# Editing a nanobody against ribulose-phosphate 3-epimerase

The target was ribulose-phosphate 3-epimerase from the Parcubacteria group.

Target sequence: MRLQAYVLTSLTEIIPAILTDSSDKFRELVHKLEFHTGRIHIDIADGDFVPNKTIKGYNDLREIKSSAQFDVHLMVKRPQEVIKEWFNTQAERFIIHAESDVNLNEIIKDIKERNRKVGLSLNPETYVDKIEQYLNEIDFVQFMTVHPGFQGSNFVNEVVDKISAFHKKYPDIMIMCDGGITSETAPKLVKAGASVLVSGSYIVKSQNFKKAIEELNGAILK

Starting nanobody: QVQLQESGGGLVQPGGSLRLSCAASGRTDSIDYMSWFRQAPGKEREFVAVAFWSTGSTFYADSVQGRFTVSRDDAKNTVYLQMNSLKPEDTAVYYCAIRLISRYSPILGYWGQGTQVTVSS

Modelled complex:
């Protein structure tokens, strides 16, 4: 007797993140990660929105041949000045900071007209009301769980409550979390309502990328 | 579609052992992990154990650590749960679950129909 197993909506997704100022390192990390994940999160920082400065990234990504899908997290002051270069790449989802110097209506519309997905990111200190007017037009919300651009920043526990309250109020909105993802913090975020966890150093500083991803998945199953 | 077939459940006395099996068929060419969950009457489904296909890593719920062992047979796309030192608290329907590697969101998991384990005098 055969019974058909049926999928209920979504499982929590662990997405490795790349943050680098080296084109060679970027290519190396994509190559290492693409066999262990279907999606890679690219952190782009301009040195103005955050103190850190990375590669510009769009030329680098355009030259990559990979079966992975790519998210681009624009930690940049004026994302409208660079977004068109990114439209010439295979990047599927764009993450725009609500705190950026940009007309959010216009950039959301521009991304959607190009058949790409858009999320709005909130820094730990930014209240949800800054983005509530856009929730019907965006594909997800990203909560930063550290202050962006700072290496070694501590996980901001207060954001867990912000996520939980948001999830209760807007249960159909996909929640992505970025920053300080470890086997200890990941379960808290999933319980609060996160569907996607973006993990950088926990994975890319490890001895074995696949094992690190499996540790995170194991932690969130418990 | 993926289909999961659990077997090995039954009635056993406290302190006894059972071995559950779960065979996956259909689209199984890229298994990420297979896992076991359980649900007692009136309670929420809870994690028991997971076996990852790539590295062979395994993880267990605290309540079964040291008593249960999950293992896999890659050639048969099958996961096993060896349950030793069984207690009445282990009584539940045991469900097999599978996650496939996917580059598309949302990430989808599949569940079996479950097999009953009863630990009773």
């Amino acid at each position: 007797m055969r019974l058909q197993a049926y999928v209920l909506t979504s499982l929590t997704e662990i997405i490795p993140a790349i943050l680098t100022d080296s084109s060679d390192k970027f290519r190396e990390l994509v190559h290492k990660l693409e066999f262990h994940t279907g999606r890679i999160h690219i952190d782009i920082a301009d040195g103005d929105f955050v103190p850190n400065k990375t590669i510009k990234g769009y030329n680098d990504l355009r030259e990559i041949k990979s079966s992975a899908q790519f998210d681009v997290h624009l930690m940049v002051k004026r994302p409208q000045e660079v977004i068109k270069e990114w439209f010439n790449t295979q990047a599927e989802r764009f993450i725009i900071h609500a705190e950026s110097d940009v007309n959010l209506n216009e950039i959301i519309k521009d991304i959607k007209e190009r058949n790409r997905k858009v999320g709005l990111s909130l820094n730990p200190e930014t209240y949800v009301d800054k983005i509530e007017q856009y929730l019907n037009e965006i594909d997800f919300v990203q909560f930063m769980t550290v202050h962006p651009g700072f290496q070694g920043s501590n996980f901001v526990n207060e954001v867990v409550d912000k996520i939980s309250a948001f999830h209760k109020k807007y249960p159909d909105i996909m929640i992505m979390c970025d920053g300080g993802i470890t086997s200890e913090t990941a379960p808290k975020l999933v319980k609060a309502g996160a569907s996607v966890l973006v993990s950088g150093s926990y994975i890319v500083k490890s001895q074995n990328f696949k094992k690190a991803i499996e540790e995170l998945n194991g932690a969130i199953l418990k | 579609q993926v289909q999961l077939q659990e077997s090995g459940g039954g009635l056993v006395q406290p302190g006894g052992s059972l071995r559950l099996s779960c065979a996956a068929s259909g689209r199984t060419d890229s298994i990420d992990y297979m896992s076991w969950f359980r649900q007692a009457p009136g309670k929420e489904r809870e994690f028991v154990a997971v076996a990852f296909w790539s590295t062979g890593s395994t993880f267990y719920a605290d309540s079964v650590q040291g008593r249960f062992t999950v293992s896999r047979d890659d050639a048969k796309n099958t996961v096993y749960l060896q349950m030793n030192s069984l207690k009445p608290e282990d009584t539940a329907v045991y469900y097999c679950a599978i996650r496939l590697i996917s580059r598309y969101s949302p990430i989808l998991g599949y569940w079996g129909q479950g097999t009953q384990v009863t630990v009773s005098s």

Every structure and binding effect here, however believable, was computed rather than measured.

## CDR3 and the target's N-terminal strand

Let's begin with S54T and L108I, numbering straight along each chain. Binder Ser54, in CDR2, rested against target Lys210, while Leu108, in CDR3, only grazed target Thr9 and Leu11.

Predicted affinity fell, so the starting design remained our baseline. Thr54 kept the lysine contact and Ile108 settled against target Leu8, but binder Arg103 lost its hydrogen bond to the backbone of target Ser67. Perhaps isoleucine, which branches close to the backbone, nudged the loop.

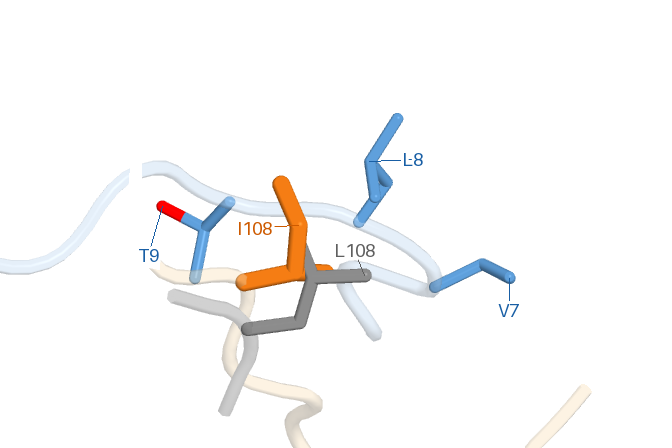
L108I beside target Val7, Leu8 and Thr9, with the old side chain in gray, the new one in orange and target residues in blue. In every panel, a dashed line is a polar contact in that particular model; only those that persist from model to model count as bonds in the text.

The second mutant carried Y104L and I107P, both in CDR3. Tyr104 had brushed target Arg39 and Gln69. Ile107 had lain against target Leu11 and Glu13, sharing a backbone hydrogen bond with Leu11.

Predicted affinity rose, and both edits entered the baseline. Leu104 just reached target Glu13, and Pro107 leaned on it. The contacts don't explain the gain, and binder Asp32 even lost its salt bridge to target Lys210. Proline may have stiffened the loop in a useful shape, but neither edit was tested alone.

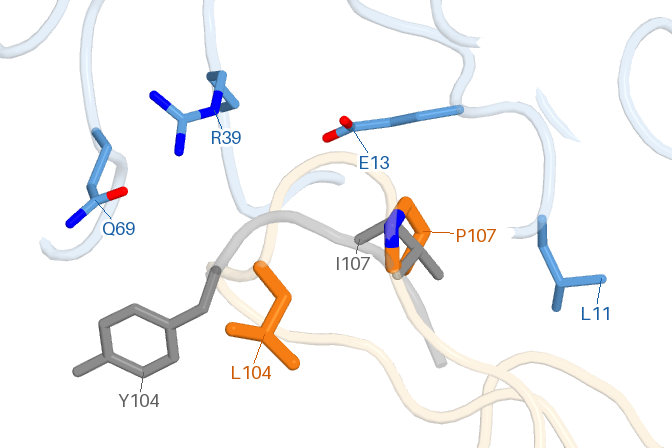
I107P and Y104L with target Leu11, Glu13, Arg39 and Gln69.

## The C-terminal helix and the neighboring strands

Next came S57N and S105N. In CDR2, Ser57 had hydrogen-bonded to Glu214 on the target's C-terminal helix. In CDR3, Ser105 had done the same with target Glu13 and Arg93.

This pair sent predicted affinity sharply down and was dropped. The nanobody could no longer be placed reliably, leaving no new contacts to read. Asparagine is polar too, but its extra length may have spoiled hydrogen bonds that suited serine.

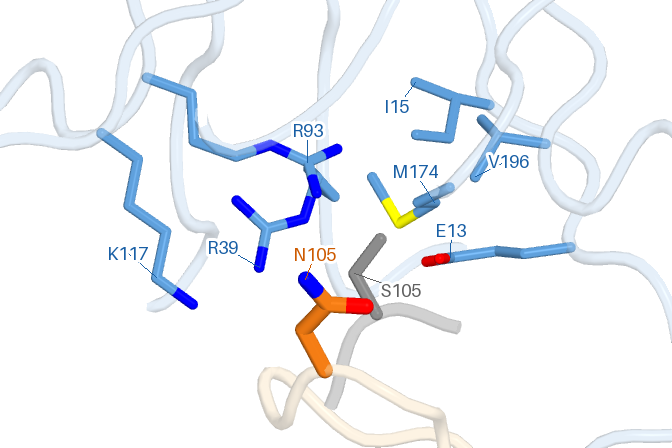
S105N among target residues including Glu13, Arg39 and Arg93.

Now consider F52Y and S102Y. Phe52, in CDR2, had lain across target Glu214, Asn217 and Gly218, whereas Ser102, in CDR3, had hardly reached target Gly38.

There was a steep fall in predicted affinity, and the baseline stood. No trustworthy binding arrangement emerged. The added hydroxyl at 52 might have crowded the helix, or the large ring at 102 might have disturbed CDR3.

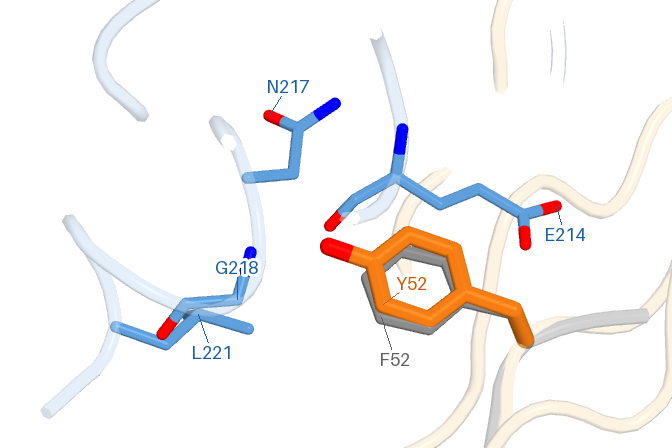
F52Y, laid onto the earlier design's pose, with target Glu214, Asn217, Gly218 and Leu221.

The fifth mutant combined R99K and G109L in CDR3. Arg99 had touched target Leu11 and hydrogen-bonded to Asn217 and the backbone of Thr12. Gly109 had shared a backbone hydrogen bond with target Thr9.

Here predicted affinity rose, and these edits joined Y104L and I107P in the baseline. Lys99 gave up arginine's hydrogen bonds but stayed against target Leu11. Leu109 kept the backbone bond and also met Leu11, as did binder Pro107, and the Asp32 salt bridge returned. Better burial of the target's leucine plausibly outweighed the lost bonds, though the credit belonged to the pair.

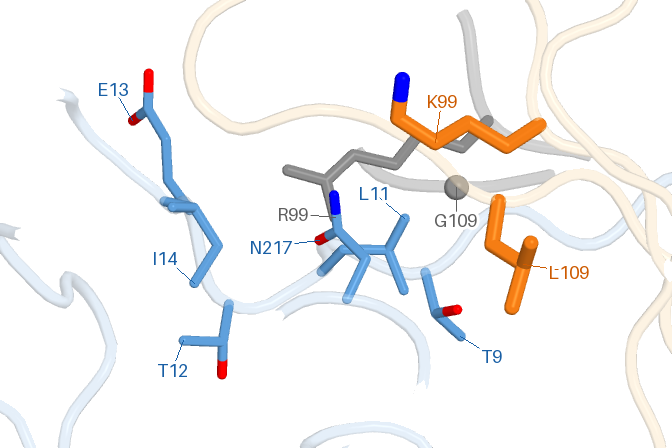
G109L and R99K around target Thr9, Leu11, Thr12 and Asn217.

Then we had F52G and T55A, in CDR2. Phe52 had covered target Glu214, Asn217 and Gly218. Thr55 had sat against target Lys211 and Glu214, hydrogen-bonding to the glutamate.

Predicted affinity fell a long way, and neither edit was kept. The binder's position became uncertain. Trimming both side chains probably removed much of the surface that met the helix, and glycine may also have loosened the loop.

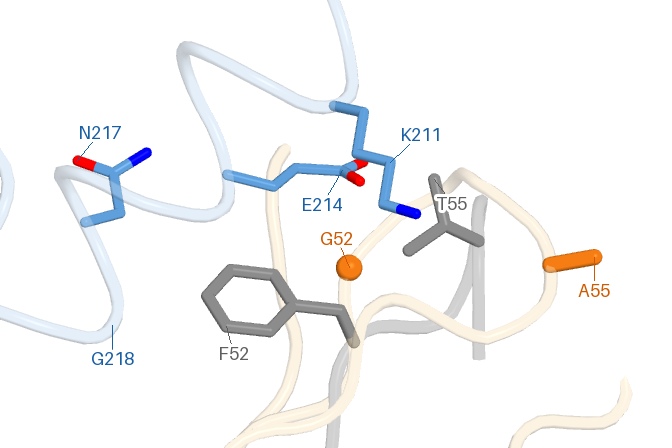
F52G and T55A facing target Lys211, Glu214, Asn217 and Gly218.

At the end of CDR3 came L109F and Y110D. Leu109 had contacted target Leu11 and bonded to the backbone of Thr9, while Tyr110 had rested on target Leu8.

The result was a large fall in predicted affinity, leaving the baseline alone. Phe109 still met Leu11 but lost the backbone bond, and Asp110 only skimmed target Arg2 and Gln4. Binder Pro106 also left target Ser10, and the Asp32 salt bridge broke. The loop seemed to have loosened along the strand, where aspartate would be a poor partner for leucine.

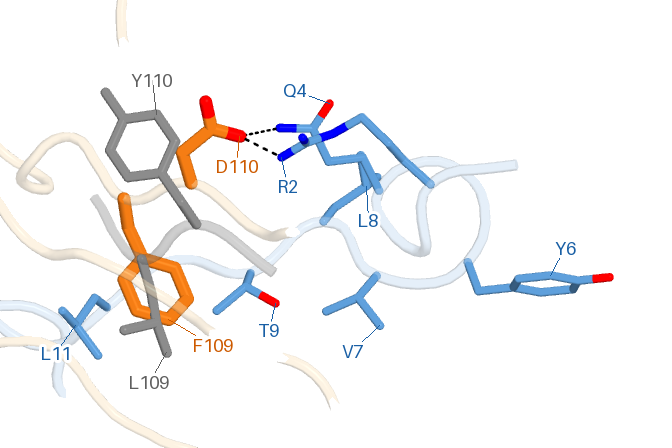
L109F and Y110D along target Arg2, Gln4, Leu8, Thr9 and Leu11.

What about S54Y and F59I, both in CDR2? Ser54 had touched target Lys210, and Phe59 had lain over target Glu215 and Gly218.

Predicted affinity held about level, so the baseline was retained. Tyr54 kept Lys210 and reached target His36, while Ile59 touched only Gly218, and binder Arg103 left target Gly38. Gains and losses may have cancelled, or neither edit mattered much.

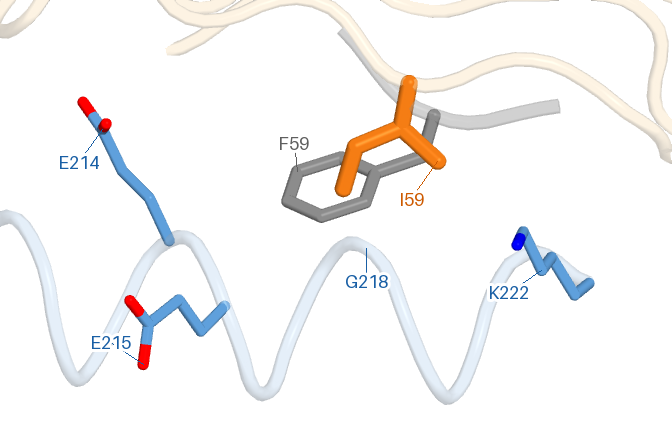
F59I near target Glu214, Glu215, Gly218 and Lys222.

The ninth mutant paired F52Y with L109M. Binder Phe52 had sat on the helix around target Gly218, and Leu109 had engaged target Thr9 and Leu11.

Predicted affinity dropped steeply, and the mutant was set aside without a dependable pose. Methionine is a fairly mild replacement for leucine, so suspicion fell on the recurring tyrosine, though this pairing couldn't prove it.

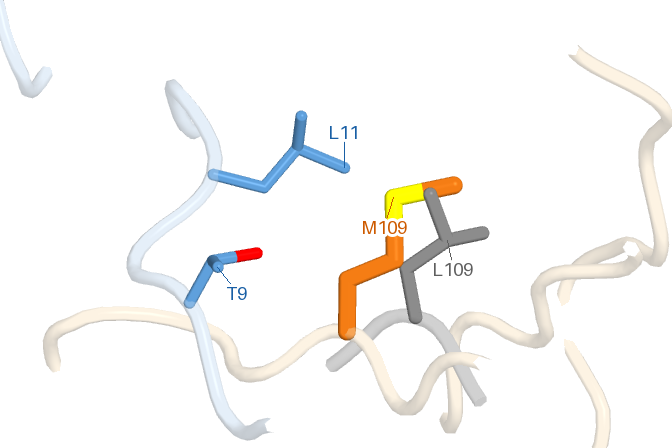
L109M next to target Thr9 and Leu11.

## The charged patch at target Lys210 and Glu214

Next, take D32Q and F52R. Asp32, in CDR1, had formed the salt bridge with target Lys210 while sitting near the like-charged Glu214. Binder Phe52 had contacted that same glutamate, along with target Asn217 and Gly218.

Predicted affinity fell far below the baseline, and both edits were discarded. No convincing complex was found. You might have expected arginine to pair with Glu214, but a flexible, charged chain probably couldn't replace a flat ring, and glutamine offered Lys210 no opposite charge.

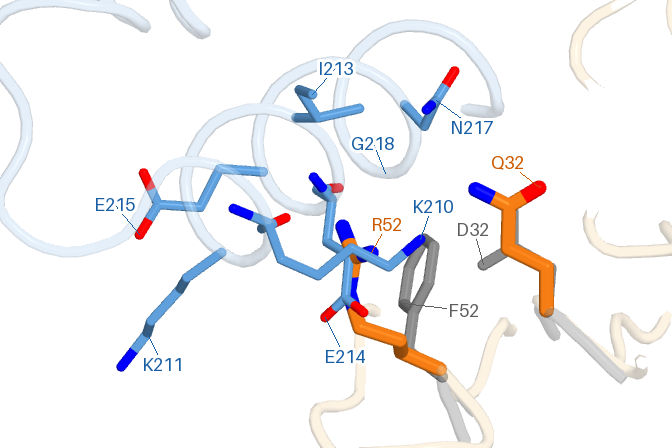
F52R and D32Q, laid onto the earlier design's pose, with target Lys210, Glu214, Asn217 and Gly218.

Another mutant brought together S54R and Y110D. Binder Ser54 had been in contact with target Lys210, and binder Tyr110 with target Leu8.

The fall in predicted affinity was large, and the baseline stayed. The nanobody shifted: Arg54 touched target Thr37 and hydrogen-bonded to the backbone of Glu34, while Asp110 found no steady partner. Binder Tyr33 moved from target Leu221 to Leu11, and binder Asp32 traded its salt bridge for a place near negatively charged target Glu13. Repulsion between Arg54 and Lys210, loss of the ring at 110, or both could have driven the move.

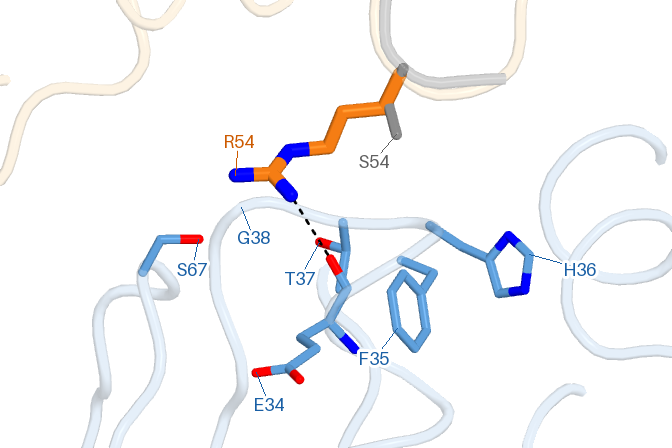
S54R with target Glu34, Thr37 and Gly38, the old binder laid onto the new pose.

## CDR2 and the CDR3 prolines

We turn to S57Y and P107M. In this baseline, binder Ser57 only brushed target Lys211 and Glu214. Pro107 nestled against target Leu11 and Glu13, with a backbone hydrogen bond to Leu11.

Predicted affinity fell heavily, so neither edit went forward. Tyr57 leaned on Lys211 and Met107 preserved proline's contacts. Elsewhere, however, the binder lost the Asp32 salt bridge, Arg103's contact with target Gly38 and Ser105's hydrogen bond to target Glu13. Extra bulk or a more flexible CDR3 may have unsettled these surrounding contacts.

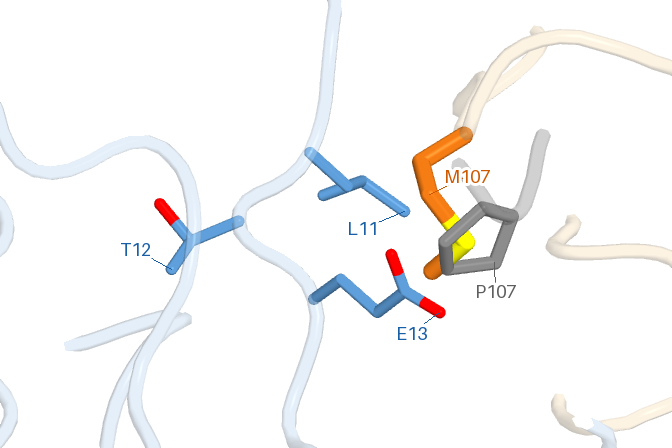
P107M against target Leu11, Thr12 and Glu13.

Then came F52Y with P106K. Binder Phe52 had spanned target Glu214, Asn217 and Gly218, and Pro106 had rested on target Ser10.

Predicted affinity plunged, and the baseline was unchanged. The pose was too uncertain to interpret, as with the earlier Tyr52 mutants. That pattern suggested the hydroxyl was poorly tolerated, although losing a rigid proline could also have hurt.

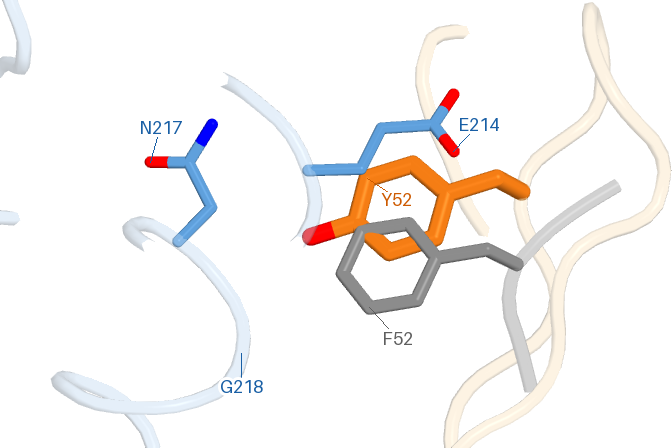
F52Y beside target Glu214, Asn217 and Gly218.

F52L and S57D both lay in CDR2. Phe52 had covered its usual stretch of helix, and Ser57 had lightly touched target Lys211 and Glu214.

With these edits predicted affinity fell sharply, and they were left behind. No reliable placement emerged. Leucine kept the hydrophobic character but may have lacked the flat shape, and aspartate may have been repelled by Glu214.

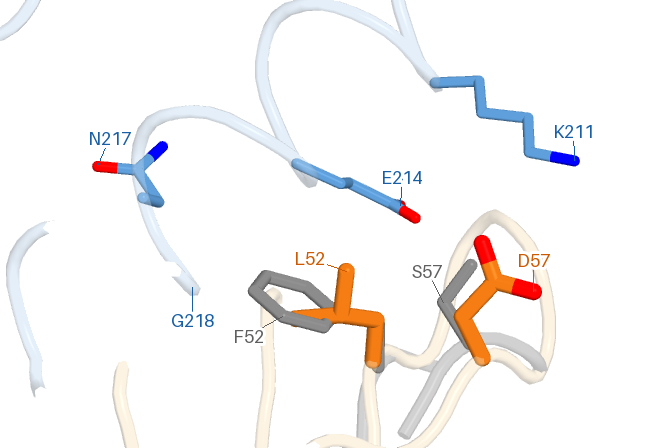
F52L and S57D, laid onto the earlier design's pose, with target Lys211, Glu214, Asn217 and Gly218.

Now take T55V and P107L. Binder Thr55 had touched target Lys211 and hydrogen-bonded to Glu214, while Pro107 had lain against target Leu11 and Glu13.

Predicted affinity fell, and the baseline held. Val55 contacted target Lys210, Lys211 and Glu214, bonding to the glutamate through its own backbone. Leu107 kept the Glu13 contact and the backbone bond to Leu11 but no longer pressed against that leucine, and the Asp32 salt bridge disappeared. Losing threonine's hydroxyl or proline's rigidity could have been responsible.

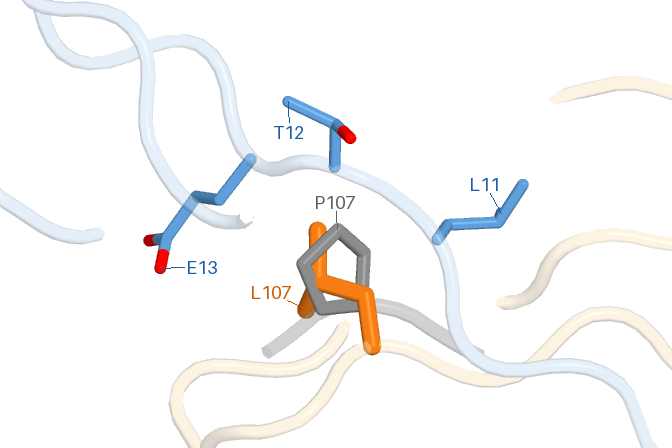
P107L alongside target Leu11, Thr12 and Glu13.

## The whole interface

The best design was therefore the fifth mutant, carrying R99K, Y104L, I107P and G109L. Its predicted affinity stood far above that of the starting nanobody, with moderate confidence in the modelled interface.

Final nanobody: QVQLQESGGGLVQPGGSLRLSCAASGRTDSIDYMSWFRQAPGKEREFVAVAFWSTGSTFYADSVQGRFTVSRDDAKNTVYLQMNSLKPEDTAVYYCAIKLISRLSPPLLYWGQGTQVTVSS

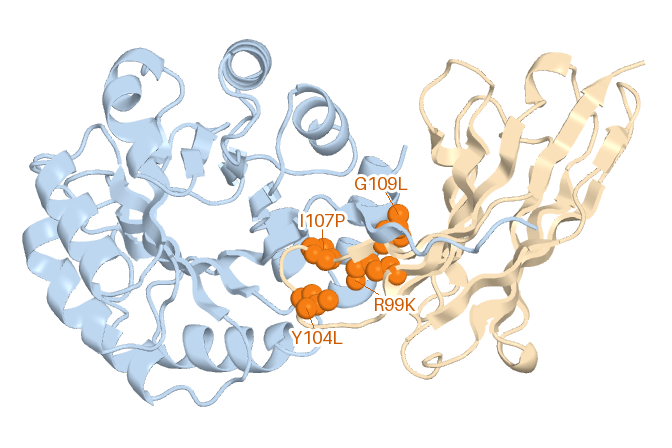
The final complex, with the target in pale blue, the binder in pale orange and side chains that differ from the start as orange spheres.

So what did this target want? Along its N-terminal strand, the predictions favored backbone pairing with hydrophobic cover. Binder Pro107, Leu109 and Trp111 bonded to the backbones of target Leu11, Thr9 and Val7, respectively. Binder Lys99, Pro107 and Leu109 surrounded Leu11, Tyr110 covered target Leu8, and the small, polar Ser105 bonded to target Glu13.

On the helix, they favored phenylalanine at binder position 52, over target Gly218, and threonine at 55, bonded to target Glu214. Binder Tyr33, Phe47 and Val50 gathered around target Leu221, though they were never edited. The Asp32 salt bridge looked useful but dispensable, since predicted affinity once rose without it.

Because edits always came in pairs, the warnings remained inferences. The predictions argued against replacing Phe52, enlarging Ser57, putting aspartate at 110 or exchanging Pro107 for a longer, flexible side chain. They favored a binder with a flat ring on the helix and a firm, hydrophobic CDR3 along the strand.